# Minibinder variants against a CheW-like domain

The target is a CheW-like domain-containing protein from Cyanobacteriota.

Target sequence: MLFYPTYVPTMQFLSFSLIDENQFILPGSNLAEVLSLDPIEISPIPDMHPSVMGVCNWRGQVLWVVDLAYILGFGAFFSQGLSYPKYSVIVIRSQGKFLGLAVRKMGSFVGYEALELQPAPTILNPQMQVLSSCLKGQIASPQGKKMLVLDADAIVNFLGQRSQHY

Starting binder: SREEAARRIMEELRKLLEKIKKSKDSQAHFENLIRILSKQHNKRFVAWTIDILGAVPEEELARAVEKLAKAIIAVFERR

Predicted complex (target, then binder):
Amino acid sequence: MLFYPTYVPTMQFLSFSLIDENQFILPGSNLAEVLSLDPIEISPIPDMHPSVMGVCNWRGQVLWVVDLAYILGFGAFFSQGLSYPKYSVIVIRSQGKFLGLAVRKMGSFVGYEALELQPAPTILNPQMQVLSSCLKGQIASPQGKKMLVLDADAIVNFLGQRSQHY
Amino acid sequence: SREEAARRIMEELRKLLEKIKKSKDSQAHFENLIRILSKQHNKRFVAWTIDILGAVPEEELARAVEKLAKAIIAVFERR
């Protein structure tokens, strides 16, 4: 047989941070767009959902923008009257839905092979169980820092399940 | 065009806001909002709107619809 071993493909990820030293990565297959929005571009909807920052105009359509740190259990980052010069928003595509995820700081695009993915860390803190359910795994950076791989489908599922209780 | 779509959605939302002033039938207002959005926006945005408003208590639903309609109008007025 003349076939050589199949080359293991490099998967692309977008890196970002939320509140603390954790680095998160999102698979490029769930990424529709990265936005840097002025505060006026997000129309707030106060007192609706703690995680809902509001809506914005994205490609001529209305897009929901949510506080990802709040959803994952880190506590509110963008809420409660604080003003930021710019909002970093990741537009994800998942399960036929688009959603804007506001994050603290946008990182870079990075490539990893599928074999570098390790199981998600065990999280025993009851307040962080949404984060635990929304991780696909982790990857060690070249410097040895862990990078948490987000599961966009799990984030969308969590929001849908919460709404069905009402 | 995007400008034409924005004008149509804003006009229908303003009419909805006037109906909310005249009636507190929150379920009817919710249904009207969803119908307006379904005409002019992708199905994904509408599905999220249903999910989010579905978590709102019945007694707050009309106010939530009003807040969302105002926020959407503001989005298109500040482009």

Nothing here is measured: all structures and effects on binding are computed predictions.

## Ala47Leu/Val75Lys

Binder Ala47, in helix 3, grazes target Lys97, while Val75, in helix 4, rests on the target strand at Val55, Cys56 and Asn57. The way I see it, this mutant is a loss for predicted binding.

It yields no reliable pose. A long, charged lysine may fit poorly against the strand, though either change could be responsible. The starting binder remains the current lead.

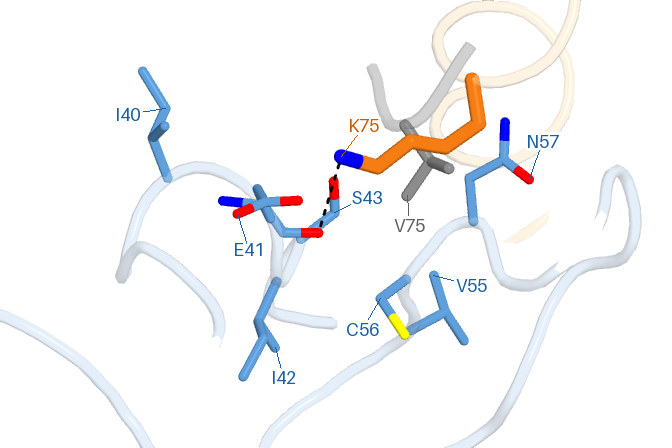
Val75Lys near target Val55, Cys56 and Asn57, with the old side chain gray, the new one orange and target residues blue. Only one of the repeated predictions is pictured each time, with dashes for its possible hydrogen bonds; the description keeps to bonds found in a majority of the models.

## Val75Ser

The same valine, lying against target Val55, Cys56 and Asn57, now changes alone. If Val75Ser is made, binding is predicted to be comparable.

Serine keeps only the Cys56 contact. Elsewhere, binder Asn42 lets go of target Gln61, and binder Asp51 loses its salt bridge to target Lys97. A small polar residue seems tolerable here despite the thinner contacts, but it is not carried forward.

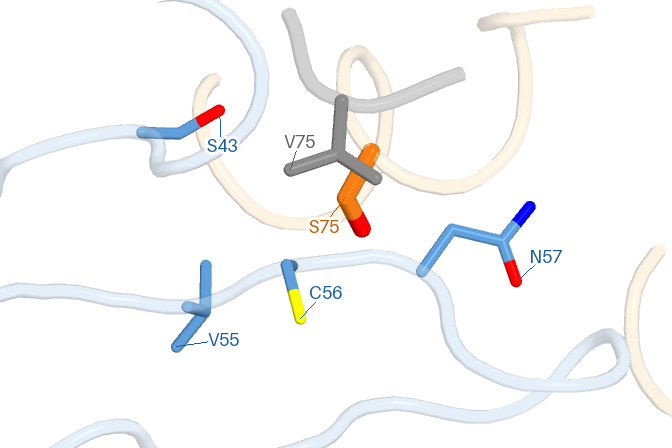
Val75Ser beside target Ser43, Val55, Cys56 and Asn57.

## Ala47Met/Thr49Lys

In binder helix 3, Ala47 brushes target Lys97, and Thr49 both packs against and hydrogen-bonds to target Trp64. The predicted affinity flag for this mutant is down.

No dependable complex emerges, and the current lead stays. Lysine plausibly cannot replace a short hydroxyl-bearing side chain beside the tryptophan ring, although the methionine may contribute too.

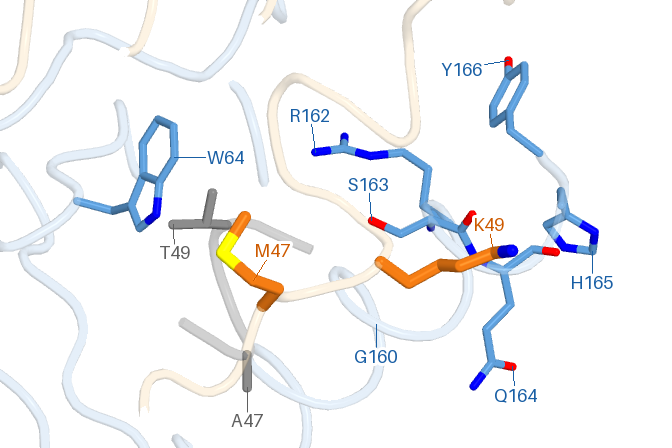
Ala47Met/Thr49Lys laid onto the earlier design's pose, with target Trp64, Gly160, Ser163 and Tyr166.

## Lys67Asn

Let's talk about Lys67Asn. This binder lysine, in helix 4, hydrogen-bonds to the backbone of target Pro46 and forms a salt bridge with target Asp47. The change is predicted to help binding greatly.

Asparagine keeps the hydrogen bond and also packs against Pro46, while binder Arg63 takes over the salt bridge. Target Ile45 gains contact with binder Leu68 and loses its packing with binder Ala71. The shorter side chain probably lets the helix settle more snugly against this target loop. The mutant becomes the current lead.

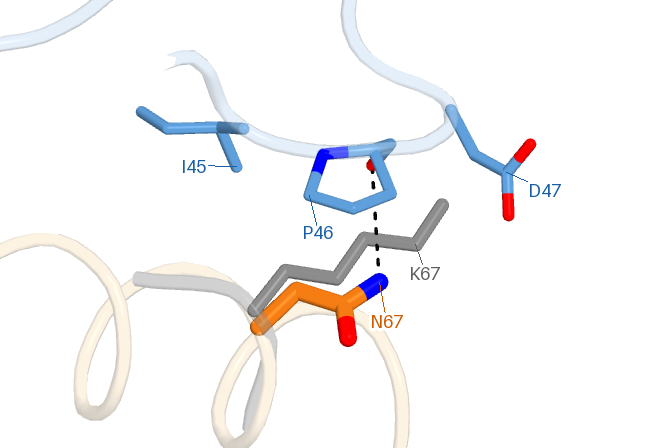
Lys67Asn beside target Ile45, Pro46 and Asp47.

## His41Leu/Arg44Glu

In the current lead, loop residue His41 touches target Val62, and Arg44, in helix 3, lies against target Lys97. Here's the takeaway for this pair: predicted binding improves sharply.

Leu41 still meets Val62, Glu44 contacts target Gly96 as well as Lys97, and binder Asn42 gains a backbone hydrogen bond to target Gln61. Leucine is a natural nonpolar partner for valine, and glutamate replaces a positive charge beside a lysine with a negative one. Either could account for the gain. Both changes join the current lead.

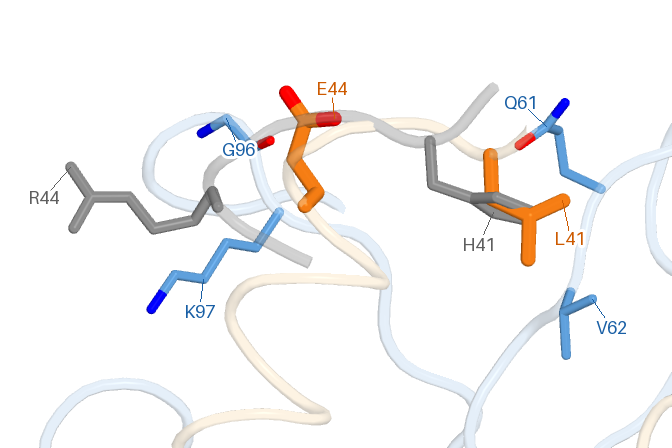
His41Leu/Arg44Glu with the old binder laid onto the new pose, near target Gln61, Val62, Gly96 and Lys97.

## Leu68Phe

Binder Leu68, in helix 4, sits against target Ile45 and Trp64. Leu68Phe goes down as unfavorable for computed binding.

Phenylalanine keeps both partners. Binder Gln40 adds a backbone hydrogen bond to target Gln61, and binder Ala55 reaches target Tyr166, so the contacts do not explain the decline. Perhaps the rigid ring fits less comfortably. Leucine stays.

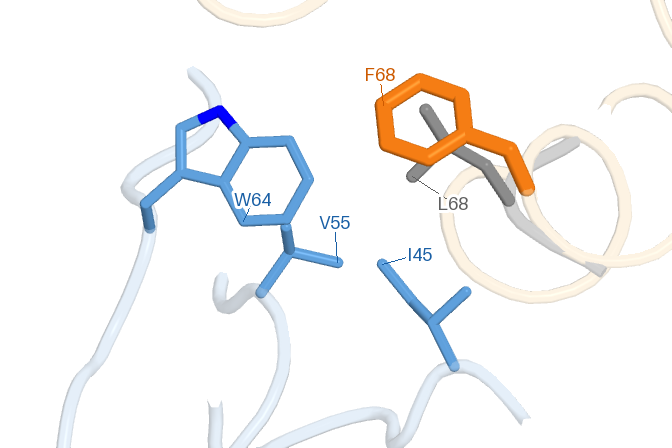
Leu68Phe among target Ile45, Val55 and Trp64.

## Glu44Ile

Binder Glu44 lies against target Gly96 and Lys97. As I read the prediction, Glu44Ile is a large loss for binding.

The binder can no longer be placed with confidence. Isoleucine removes the charge beside Lys97, and its branching close to the backbone is less suited to a helix. Since arginine and glutamate both allow a pose, this site seems to prefer a flexible, polar side chain. Glutamate is kept.

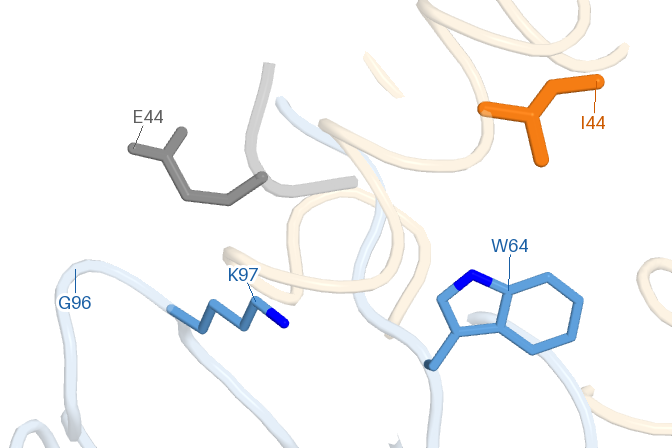
Glu44Ile laid onto the earlier design's pose, near target Trp64, Gly96 and Lys97.

## Leu41Val/Val75Tyr

Binder Leu41 touches target Val62, and binder Val75 covers target Val55, Cys56 and Asn57. If these changes are made, binding is expected to be much poorer.

There is no trustworthy pose to inspect. Valine may be too short to reach Val62, and tyrosine too bulky for a site that accepts valine or serine, but their effects cannot be separated. Neither is kept.

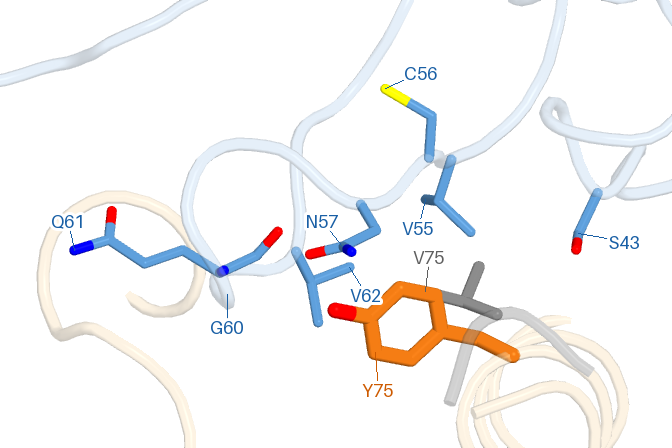
Val75Tyr near target Val55, Cys56, Asn57 and Val62.

## Leu68Gln/Arg79Asn

Binder Leu68 contacts target Ile45 and Trp64, while the binder's terminal Arg79 only skims target Asn57. Modelled affinity is flagged as steeply down.

Gln68 holds Trp64 but loses Ile45, and Asn79 settles against Asn57. The hydrogen bonds from binder Thr49 to target Trp64 and from binder Asn67 to target Pro46 disappear. A polar amide in a hydrophobic patch is the likelier culprit, though it is not tested alone. The current lead is unchanged.

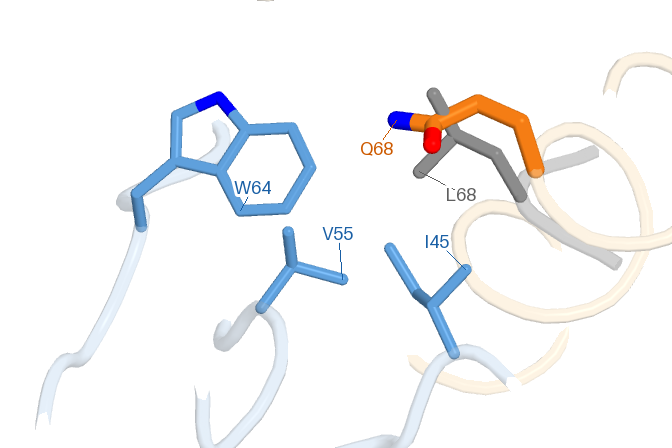
Leu68Gln among target Ile45, Val55 and Trp64.

## Arg2Trp/Arg63Tyr

Let's turn to two binder arginines. Arg2, in helix 1, lightly touches target Arg59 and Gly60, and Arg63, in helix 4, pairs with target Asp47. Together the changes are predicted to hurt binding.

Trp2 lies against Gly60 and binder Arg79 against target Asn57, but Tyr63 finds no lasting partner. The lost salt bridge probably outweighs the added packing. Both arginines stay.

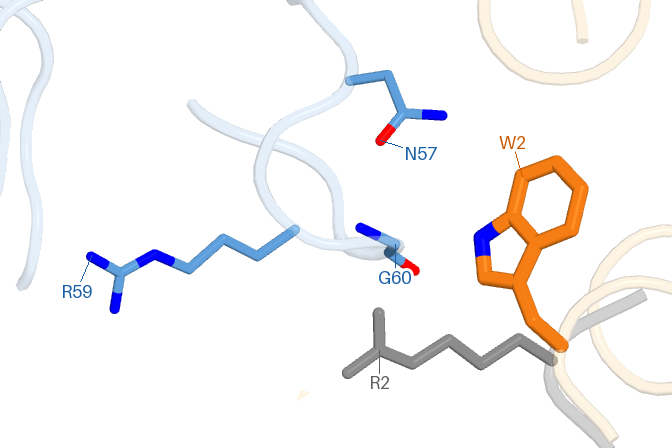
Arg2Trp near target Asn57, Arg59 and Gly60.

## Val75Lys/Arg78Gln

Binder Val75 rests on target Val55, Cys56 and Asn57. A turn further along helix 4, Arg78 contacts target Ile40 and Glu41 and hydrogen-bonds to target Ser43 and the Ile40 backbone. The takeaway here is that predicted binding deteriorates badly.

No convincing pose is found, as with the earlier mutant carrying Lys75. That casts suspicion on lysine, although removing the arginine's hydrogen bonds may add to the damage. Both changes are dropped.

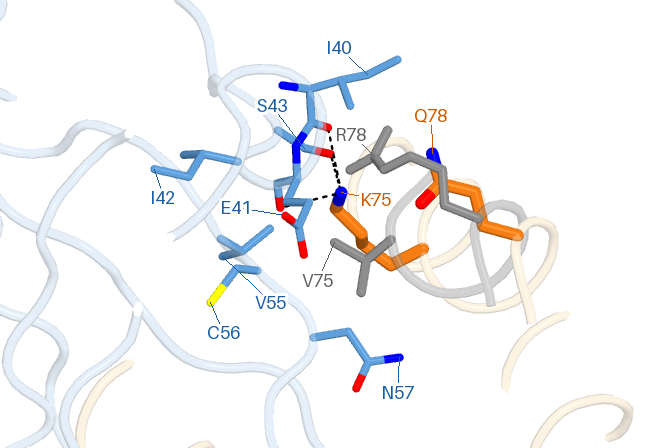
Val75Lys/Arg78Gln near target Ile40, Glu41, Ser43, Val55, Cys56 and Asn57.

## Leu41Val/Ala74Tyr

Binder Leu41 leans on target Val62, and Ala74, in helix 4, just reaches target Ser43. The computed effect on binding goes down as strongly unfavorable.

Val41 has no stable contact with the target. Tyr74 meets target Ile40, while binder Arg78 loses its hydrogen bonds to Ile40 and Ser43. Valine appears too short, and the tyrosine may displace the arginine; either could matter. The current lead stands.

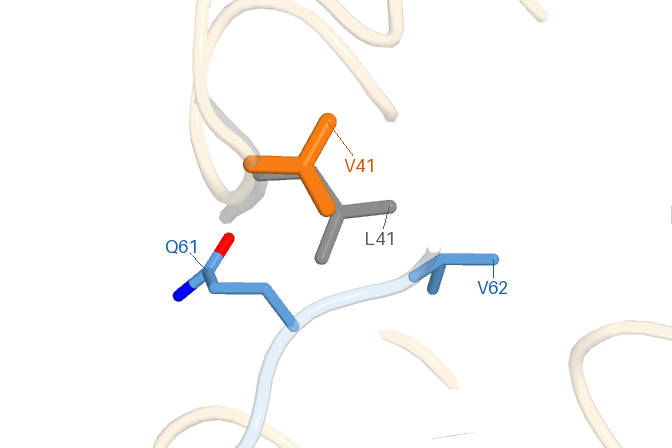
Leu41Val beside target Gln61 and Val62.

## Phe45Ile/Val56Phe

Binder Phe45, in helix 3, packs against target Val62 and Trp64, whereas Val56, in a binder loop, has no persistent target contact. The way I see it, this mutant is a gain for predicted binding.

Binder Ile45 nestles among target Trp58, Gln61, Val62 and Phe98, and Phe56 reaches target Met48. Binder Glu44 gains a backbone-to-backbone hydrogen bond with Phe98. Binder Arg2 and Phe76 pick up packing with target Arg59 and Asn57 respectively, while binder Asn42 loses a hydrogen bond to Gln61.

The smaller isoleucine may let helix 3 sit closer, while phenylalanine extends the hydrophobic contact. Neither is tested alone, and both enter the current lead.

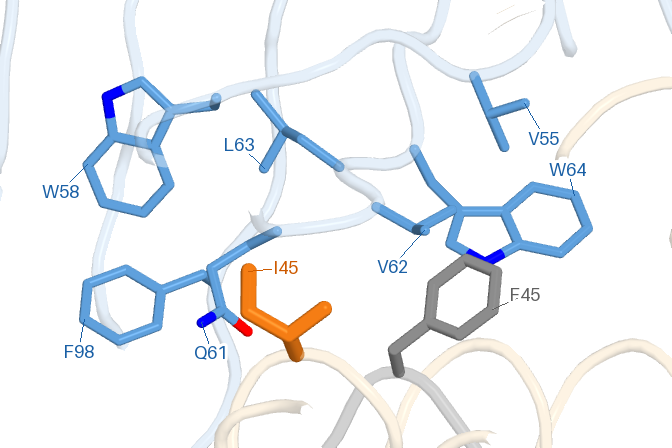
Phe45Ile among target Trp58, Gln61, Val62, Trp64 and Phe98.

## Asp51Gln

Binder Asp51, in helix 3, forms a salt bridge with target Lys97. If Asp51Gln is made, binding is expected to be about the same.

Glutamine instead lies against target Gly160 and hydrogen-bonds to its backbone. One polar interaction apparently compensates for the other. The current lead keeps aspartate.

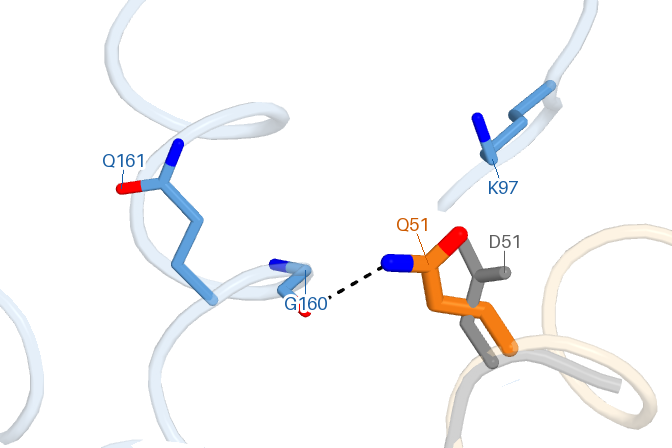
Asp51Gln near target Lys97, Gly160 and Gln161.

## Ala74Leu

Binder Ala74 makes only glancing contact with target Ser43. The predicted affinity flag for Ala74Leu is flat.

Leucine likewise just brushes Ser43, so its extra nonpolar surface seems to find little to cover. Alanine stays.

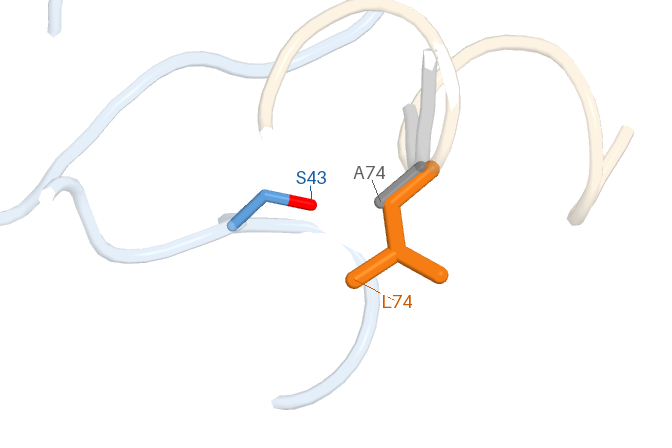
Ala74Leu beside target Ser43.

## Arg2Asp/Ala71Tyr

Let's look at binder Arg2, which lies against target Arg59, and Ala71, in helix 4, which grazes target Ser43, Pro44, Ile45 and Val55. Arg2Asp/Ala71Tyr is predicted to hurt binding severely.

Asp2 only skims target Arg59 and Gly60, while Tyr71 presses against target Ser43, Ile45 and Pro46. The large ring may crowd a place where the helix runs close to the target loop, but reduced packing at position 2 could also contribute. Neither change is kept.

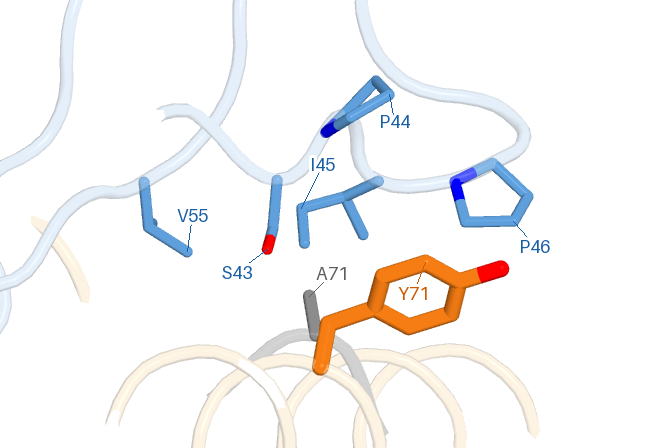
Ala71Tyr near target Ser43, Pro44, Ile45, Pro46 and Val55.

## His41Leu/Arg44Glu/Phe45Ile/Val56Phe/Lys67Asn

The current lead, carrying these changes, is the best design overall. Its predicted binding is far better than that of the starting binder, and its interface is modelled with confidence.

Final binder: SREEAARRIMEELRKLLEKIKKSKDSQAHFENLIRILSKQLNKEIVAWTIDILGAFPEEELARAVENLAKAIIAVFERR

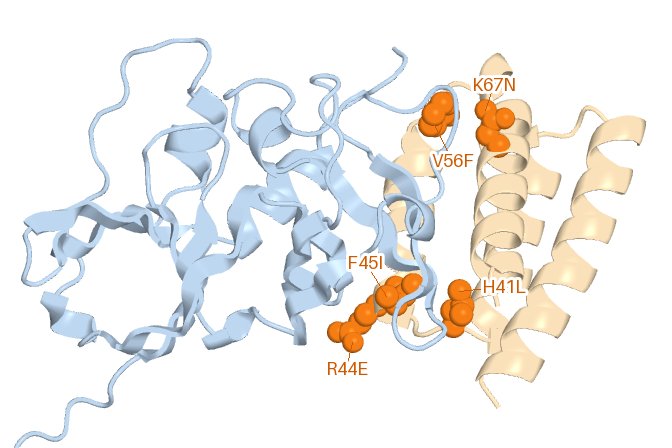
The whole final complex, with the target pale blue, the binder pale orange and side chains that differ from the start as orange spheres.

## What this target wants from a binder

The predictions favor a hydrophobic center built mainly from binder helices 3 and 4. Binder Trp48 contacts target Trp64, Lys97, Leu99, Val156 and Leu159, and binder Ile52 and Leu68 also cover Trp64. Binder Leu41, Ile45, Ile72 and Phe76 gather around target Val62. Positions 48, 52, 72 and 76 are never varied, so their importance is inferred from contacts alone. Leucine is preferred at 68, and isoleucine at 45 is favored together with phenylalanine at 56, which reaches target Met48.

Around that center, the models favor well-matched polar residues. Binder Glu44, introduced alongside Leu41, sits by target Lys97 and forms a salt bridge with target Arg93 in the final complex. Asparagine at binder position 67 suits target Pro46, with binder Arg63 pairing with target Asp47. Binder Thr49 and Arg78 supply hydrogen bonds that appear worth keeping. Position 75 accepts a small valine or serine, 51 accepts aspartate or glutamine, and 74 accepts alanine or leucine.

The predictions argue directly against isoleucine at binder position 44 and phenylalanine at 68. From paired changes only, they also disfavor lysine or tyrosine at 75, tyrosine at 71 or 74, glutamine at 68, lysine at 49, valine at 41, and giving up the arginine at 63 or 78.